A glutamate on a loop of the target, an HTH TetR-type domain-containing protein from Bacillales, lay within reach of aromatic and basic side chains of the starting nanobody. No binding was measured: every structure and outcome here came from computational prediction.

Target sequence: MSPRVSKEHLKQRRADILEAARQVFIEHGYEHTTMKHVMEAADVSRGGLYQYFSNKEDLFEALLEEGLTEETEDSLEKVESYWSLLMQLLFGEDGSPDTEMDPLAPSKLEFFITGRNDERRRAYGEKRYEMGLRIYDDLIKRGQKSGEFSDRYDSELVARSIITFIDGLALDHAILPDEKVKLKEQSALFVDYLKMALDVSSS

Starting nanobody: QVQLQESGGGLVQPGGSLRLSCAASGTSSLSFYVGWYRQAPGKERELVASIHGFRGLKYAESVEGRFTISRDNVKNTLYLQMNSLKPEDTAMYYCRDVLSNSWGQGTQVTVSS

Backbone model:
């Protein structure tokens, strides 16, 4: 049984490989990362890696899919504040403008931009965009229906502006030193823009 | 309304492993923003690991590299694999659906030297 492992052990090995790969992609970017870099970082043989992932694109997509669900959730109906939920979607648990960006964000941007002429990668990118759009749009629509948000602007357009802002920050992070991104300041200003667009009371 | 039930806690020696499960039931499935939290005696409840559908995975610094959060969408279950456990990991562990602000009752993890 030493060469064979339990179902739980196989899941753990796959997760360990993905975590090592995350660090490699953060360090080298998508284009310069090789399967050999991942083998070395994960301390696995070629057979050990290719058992789980056939190529770099499969590996990176698996990393991006880690933890995602495609389900639209009725749980959006049972929130105390749609504004609070929007801040959690944008900035995480406490809803405060972050001082840290996802370090993988530049590699994600690279992956989709350099793949813009590849049918598989374009289809995947479009799918992920639509998932994000639906969630922000649905949240904003619910806030408008409840009276918490103004309906002055179309909810889909506001949702698109949020995605554009997030992607713009990923670009800034990719090309600027961290201190020049002004992540906290830009995020706080964007929150003010959203408050004005949705007519949310300042606190 | 999602209802959450944790299992898999117990007593383990330092360096050991445990796998926590959080089964979701009720009228809704787990949302895409879920996590594990813990509370040690006399301390505030803290995030251990989370899955956010748009921001990705997040781990507390104290558990990074040792713990792995995952989920099984078919079973509607959230997992926490805890390896290389230390006495300071001793706490009550809670699963949470962040979007609905739903909490489980908790499962005790005790790492005794």
């Amino acid at each position: 049984m030493s060469p064979r492992v339990s179902k739980e052990h196989l899941k753990q090995r796959r997760a360990d490989i993905l975590e090592a790969a995350r660090q490699v992609f953060i360090e080298h970017g998508y284009e310069h990362t090789t399967m050999k870099h991942v083998m070395e970082a994960a301390d696995v043989s070629r057979g050990g890696l290719y058992q789980y992932f056939s190529n770099k694109e499969d590996l990176f997509e698996a990393l991006l899919e880690e933890g995602l669900t495609e389900e639209t959730e009725d749980s959006l109906e049972k929130v105390e504040s749609y504004w609070s939920l929007l801040m959690q979607l944008l900035f995480g648990e406490d809803g405060s403008p972050d001082t840290e960006m996802d370090p993988l964000a530049p590699s994600k941007l690279e992956f989709f931009i350099t793949g813009r002429n590849d049918e598989r990668r374009r289809a995947y990118g479009e799918k992920r965009y639509e998932m994000g759009l639906r969630i922000y749009d649905d949240l904003i629509k619910r806030g408008q229906k409840s009276g918490e948000f103004s309906d002055r602007y179309d909810s889909e357009l506001v949702a698109r502006s949020i995605i554009t802002f997030i992607d713009g920050l990923a670009l800034d992070h990719a090309i600027l030193p961290d201190e020049k991104v002004k992540l906290k300041e830009q995020s706080a200003l964007f929150v003010d823009y959203l408050k004005m667009a949705l007519d949310v009371s300042s606190s | 309304q999602v209802q959450l039930q944790e299992s898999g806690g117990g007593l383990v020696q330092p360096g050991g492993s445990l796998r926590l499960s959080c089964a979701a039931s009720g009228t809704s499935s787990l949302s895409f923003y879920v996590g594990w939290y813990r509370q040690a005696p006399g301390k505030e409840r803290e995030l251990v690991a989370s899955i956010h559908g748009f921001r990705g995975l997040k781990y507390a610094e104290s558990v990074e590299g040792r713990f792995t959060i995952s989920r099984d969408n078919v079973k509607n279950t959230l997992y926490l694999q805890m390896n290389s456990l230390k006495p300071e990991d001793t706490a009550m562990y809670y699963c949470r659906d962040v979007l609905s602000n739903s909490w489980g009752q908790g499962t005790q993890v005790t790492v005794s030297s």

Numbering is sequential along each chain, not by an antibody scheme. The glutamate, Glu93, met the binder's Tyr33, Tyr37 and Arg96, while binder Phe32, His52 and Phe54 gathered around target Leu89. Each candidate carried mutations of the template, the best binder up to that point.

## Candidate 1

With tyrosine 33 to histidine in CDR1 and leucine 57 to tyrosine in CDR2, predicted binding was on par with the template, which was kept. His33 still lay against target Gly92 and Glu93 but lost the hydrogen bond to the Glu93 backbone. Tyr57 added hydrogen bonds to target Glu66 and reached Arg22. Gain and loss may have cancelled.

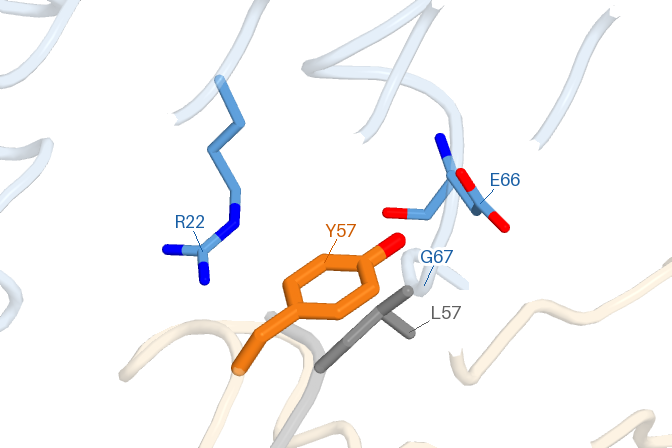
Leucine 57 to tyrosine near target Arg22, Glu66 and Gly67, with the old side chain gray, the new one orange and target residues blue. Only one of the repeated predictions is pictured each time, with dashes for its possible hydrogen bonds; the text goes by what most predictions agree on, which may be fewer bonds.

## Candidate 2

Modelled with the target, serine 31 to tyrosine in CDR1 seemed a much weaker binder and was dropped. The serine had only grazed target Thr69 and Ser75. The variant could not be placed reliably, so no contacts explained the loss.

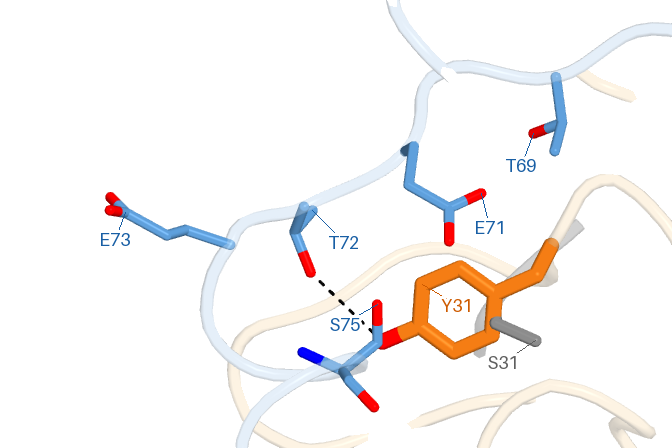
Serine 31 to tyrosine near target Thr69, Glu71 and Ser75.

## Candidate 3

Glycine 53 to isoleucine and arginine 55 to lysine, both in CDR2, pushed predicted binding upward, and this became the template. Ile53 packed against target Leu68, which glycine had scarcely reached. Lys55 stayed on target Phe91 but lacked arginine's hydrogen bond to the Leu90 backbone, and binder Phe54 gained target Tyr136. Added hydrophobic contact plausibly helped, though neither mutation was tested alone.

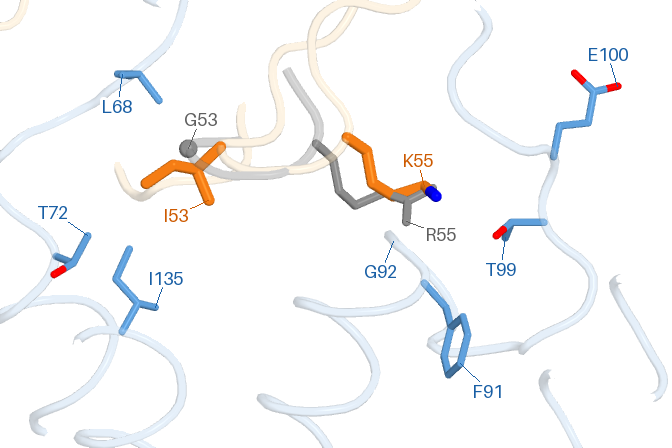
Glycine 53 to isoleucine and arginine 55 to lysine, with target Leu68, Phe91 and Ile135.

## Candidate 4

For tyrosine 59 to lysine in CDR2, predicted affinity declined from the template's. Packing against target Glu19 became a salt bridge, but binder Lys75 lost its own salt bridge to target Glu8, and binder Arg19 left target Gln12. An exposed ion pair competes with water and may not have repaid these losses.

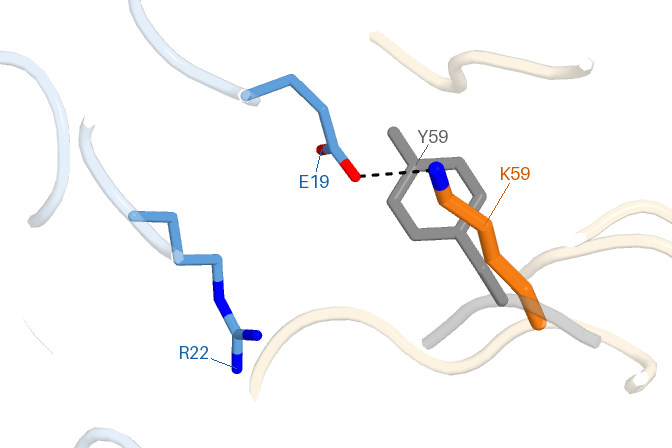
Tyrosine 59 to lysine beside target Glu19 and Arg22.

## Candidate 5

With serine 31 to lysine and, in CDR3, arginine 96 to glutamine, computed binding trailed the template's by far. Ser31 had just brushed target Ser75, while Arg96 had formed a salt bridge with target Glu93 that neutral glutamine cannot make. No dependable complex emerged, and either mutation could have been responsible.

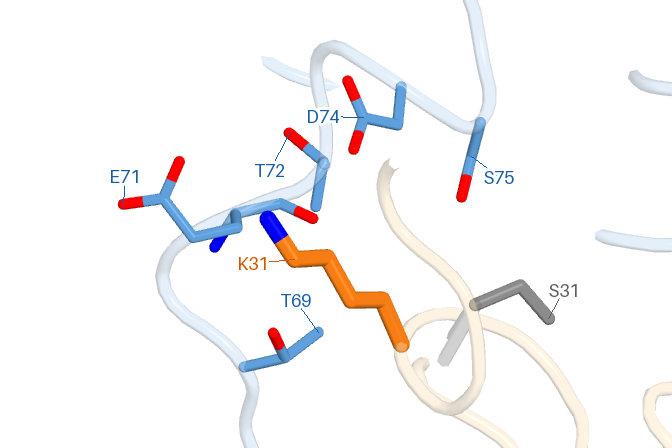
Serine 31 to lysine, laid onto the earlier pose, near target Glu71, Asp74 and Ser75.

## Candidate 6

Serine 31 to tyrosine, now on the template from candidate 3, was predicted to bind far more loosely. The serine had made only glancing contact with target Ser75, and the variant again had no trustworthy placement to interpret.

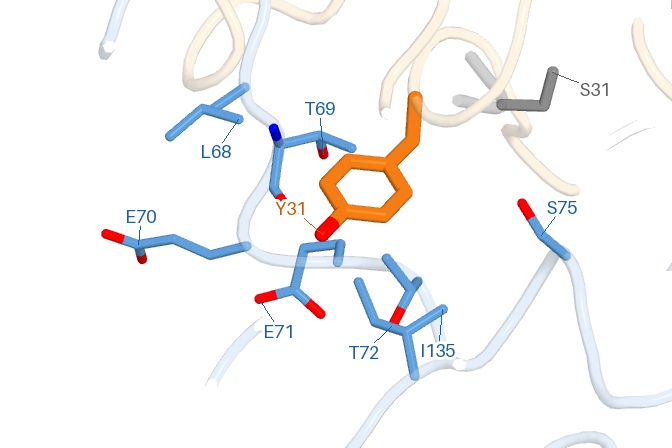
Serine 31 to tyrosine, laid onto the earlier pose, near target Thr69, Glu70, Glu71 and Ser75.

## Candidate 7

In the model, leucine 99 to histidine in CDR3 appeared a much weaker binder. Leucine had rested against target Ser75 and Leu85. A rigid, polar ring may have fitted there less well than an aliphatic chain, but the predicted complex was too uncertain to tell.

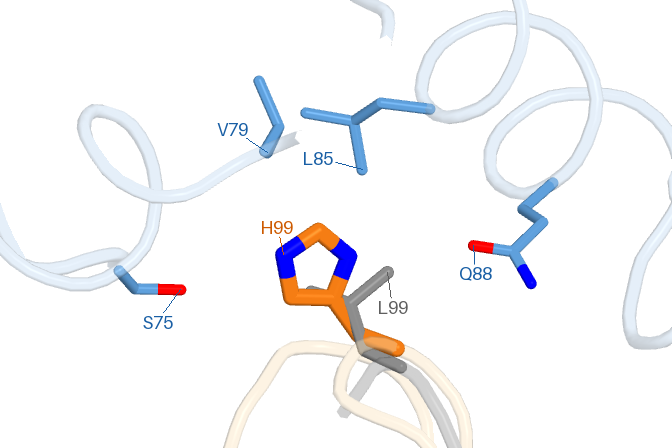
Leucine 99 to histidine near target Ser75, Val79 and Leu85.

## Candidate 8

Tyrosine 33 to isoleucine raised predicted binding and was carried forward. Tyrosine had covered target Gly92 and Glu93 and bonded to the Glu93 backbone; isoleucine lay against Gln88 and Glu93. Binder Phe32 gained target Thr69 and Thr72, although binder Tyr37 lost its hydrogen bond to Glu93. The compact, branched side chain may have let CDR1 settle more favorably.

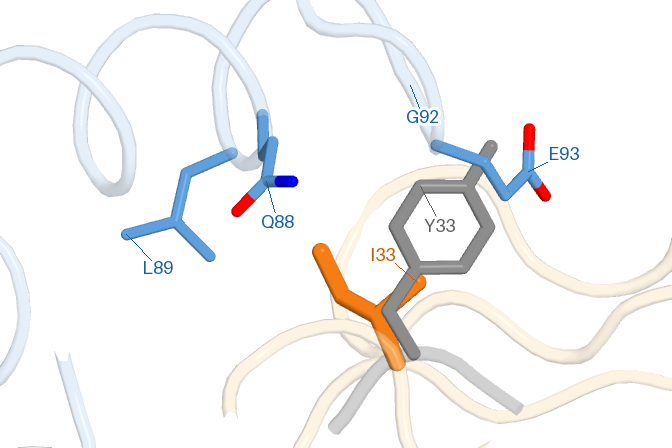
Tyrosine 33 to isoleucine among target Gln88, Leu89, Gly92 and Glu93.

## Candidate 9

For serine 31 to tyrosine, lysine 55 to arginine and leucine 99 to lysine together, predicted affinity improved, giving a new template. Where serine had hardly touched the target, Tyr31 lay along Thr69, Glu70, Glu71 and Ser75. Lys55 had by then been bonding to the target's Leu90 backbone; Arg55 kept that bond and reached the Glu100 backbone and Asp102.

Lys99 retained leucine's contact with target Leu85, added Val79 and hydrogen-bonded to the backbone of Asp74, Ser75 and Glu77. Lysine suits such a loop, offering a hydrocarbon stem for packing and an amino group for carbonyl oxygens. No mutation could be credited separately, but Tyr31, unfavorable twice before, apparently depended on its partners or on Ile33.

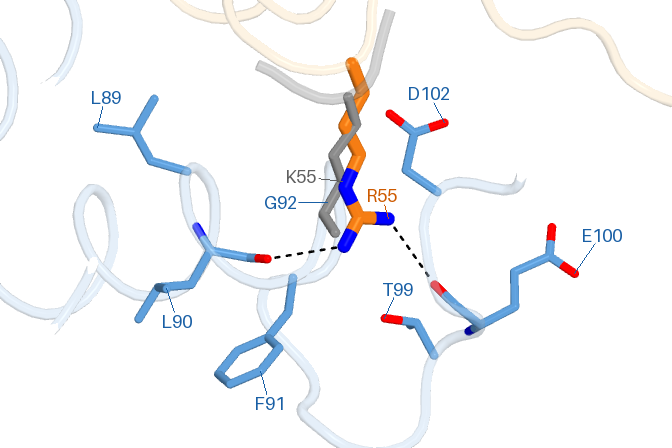
Lysine 55 to arginine near target Leu90, Phe91, Glu100 and Asp102.

## Candidate 10

With valine 34 to alanine in CDR1, expected binding resembled the template's, and the template stayed. Neither side chain touched the target consistently. Nearby shifts went both ways: binder Ser28 gained target Ser75, while binder Val2 and Ser100 lost target Lys78.

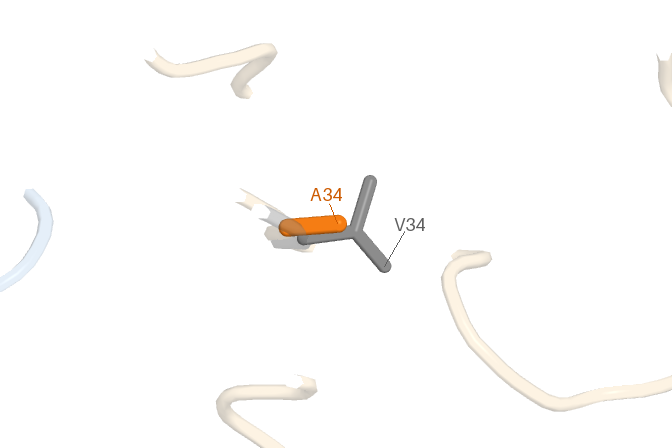
Valine 34 to alanine, with no target residue close enough to draw.

## Candidate 11

Serine 28 to threonine in CDR1, with histidine 52 and glycine 56 to tyrosine in CDR2, was predicted to bind far more loosely. Ser28 and Gly56 had only skimmed the target, but His52 had bonded to the backbone of target Gln88 and Leu89. Larger rings may have crowded CDR2, though without a reliable complex the cause remained open.

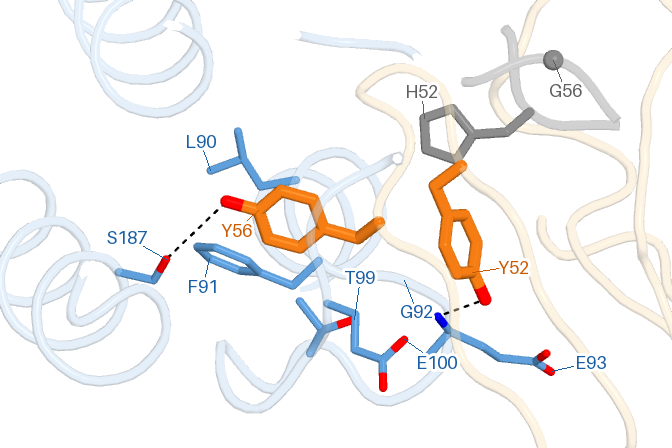
Histidine 52 and glycine 56 to tyrosine near target Leu90, Phe91, Gly92 and Glu93.

## Candidate 12

As modelled, isoleucine 33 to leucine seemed a weaker binder. Isoleucine had been touching target Gln88, Leu89 and Glu93; leucine kept only Glu93, and binder His52 lost target Gly92. Since the two are isomers, shape probably mattered, with branching near the backbone fitting better.

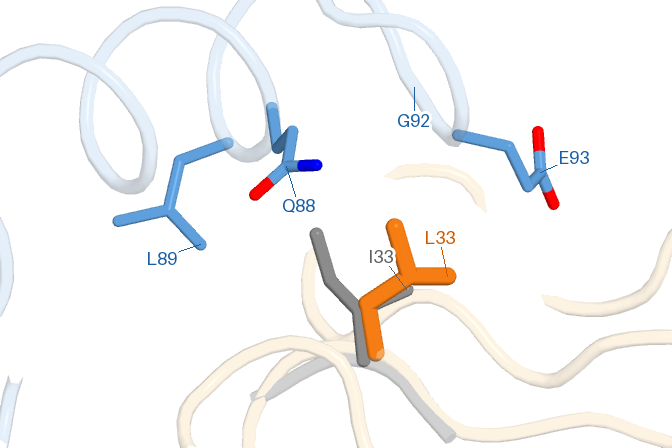
Isoleucine 33 to leucine among target Gln88, Leu89, Gly92 and Glu93.

## Candidate 13

Isoleucine 53 to histidine drove predicted binding sharply down. Packing on target Ile135 gave way to a hydrogen bond with Tyr136, and the nanobody shifted, with its Tyr31 losing target Glu70 and its Phe32 losing Leu76. The polar ring seemingly sat poorly on this hydrophobic patch.

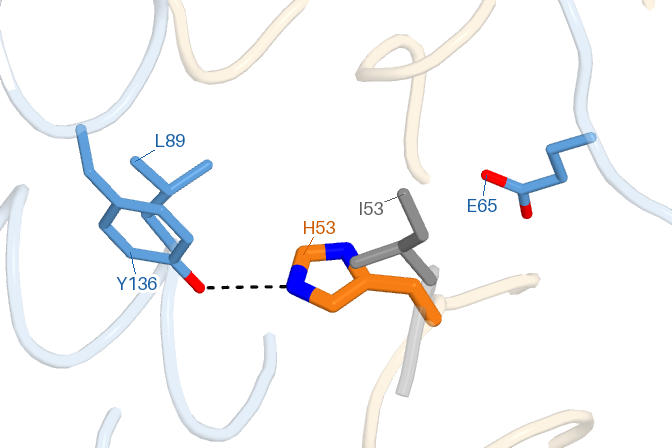
Isoleucine 53 to histidine, with the old binder laid onto the new pose, near target Glu65, Leu89 and Tyr136.

## Candidate 14

For serine 50 to glutamate in CDR2, computed affinity fell below the template's. Serine had hydrogen-bonded to target Glu93, whereas glutamate put a negative charge beside it, and binder Ile33 lost contact with Glu93 too. Repulsion was the likely cause.

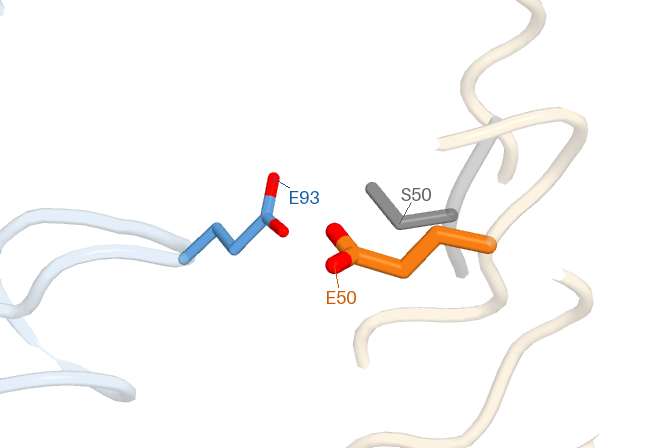
Serine 50 to glutamate beside target Glu93.

## Candidate 15

With tyrosine 31 to glycine and histidine 52 to asparagine, predicted binding lagged far behind the template's. Gly31 gave up target Thr69, Glu70 and Glu71 and barely reached Ser75. Asn52 preserved histidine's bonds to the target's Gln88 and Leu89 backbone but lost Gly92. The contacts pointed mainly to the missing tyrosine, though the mutations were not separated.

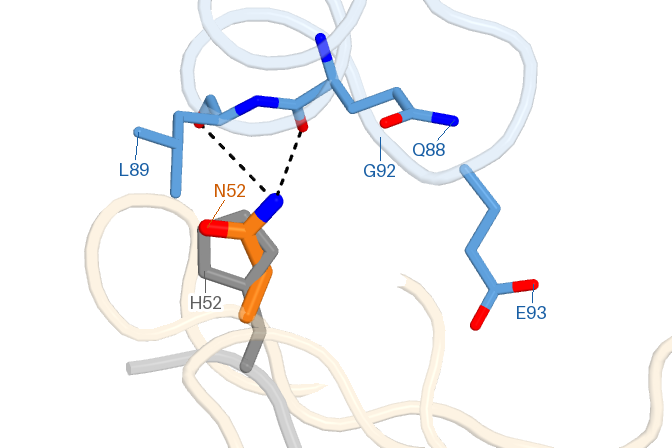
Histidine 52 to asparagine near target Gln88, Leu89, Gly92 and Glu93.

## The resulting design

Candidate 9 was the best overall, with a confidently modelled interface and far better predicted binding than the start. It carried Tyr31, Ile33, Ile53 and Lys99, with position 55 back to arginine.

Final nanobody: QVQLQESGGGLVQPGGSLRLSCAASGTSSLYFIVGWYRQAPGKERELVASIHIFRGLKYAESVEGRFTISRDNVKNTLYLQMNSLKPEDTAMYYCRDVKSNSWGQGTQVTVSS

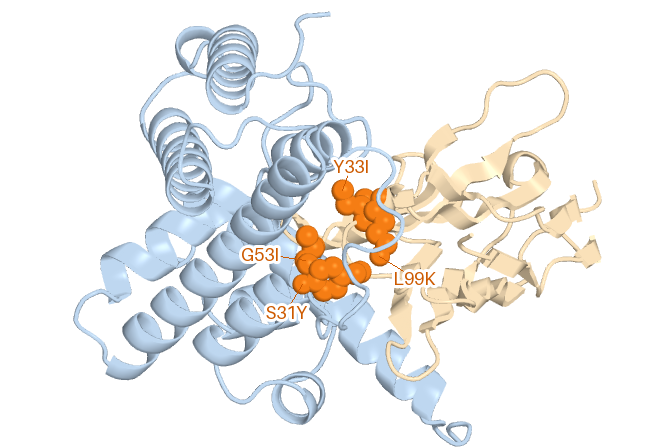
The final complex, with the target pale blue, the binder pale orange and side chains that differ from the start as orange spheres.

The predictions favored a hydrophobic centre, with binder Phe32, Ile33, Ile53 and Phe54 covering target Leu85, Leu89, Ile135 and Tyr136 between them. Around it they favored donors to the target's backbone: His52 to Gln88 and Leu89, Arg55 to Leu90 and Glu100, and Lys99 to the loop from Asp74 to Glu77. Target Glu93 was best met by hydroxyl or basic partners, here binder Ser50 and Lys58. Binder Tyr31 suited the target's Thr69 to Ser75 stretch, but was favored only alongside Ile33, Arg55 and Lys99.

They disfavored an acid at binder position 50, histidine at 53 or 99, leucine for isoleucine at 33 and lysine at 59. Combinations that replaced His52 or Arg96 also fared badly, so both were safer left in place. Throughout, a new hydrogen bond or salt bridge did not by itself ensure better predicted binding.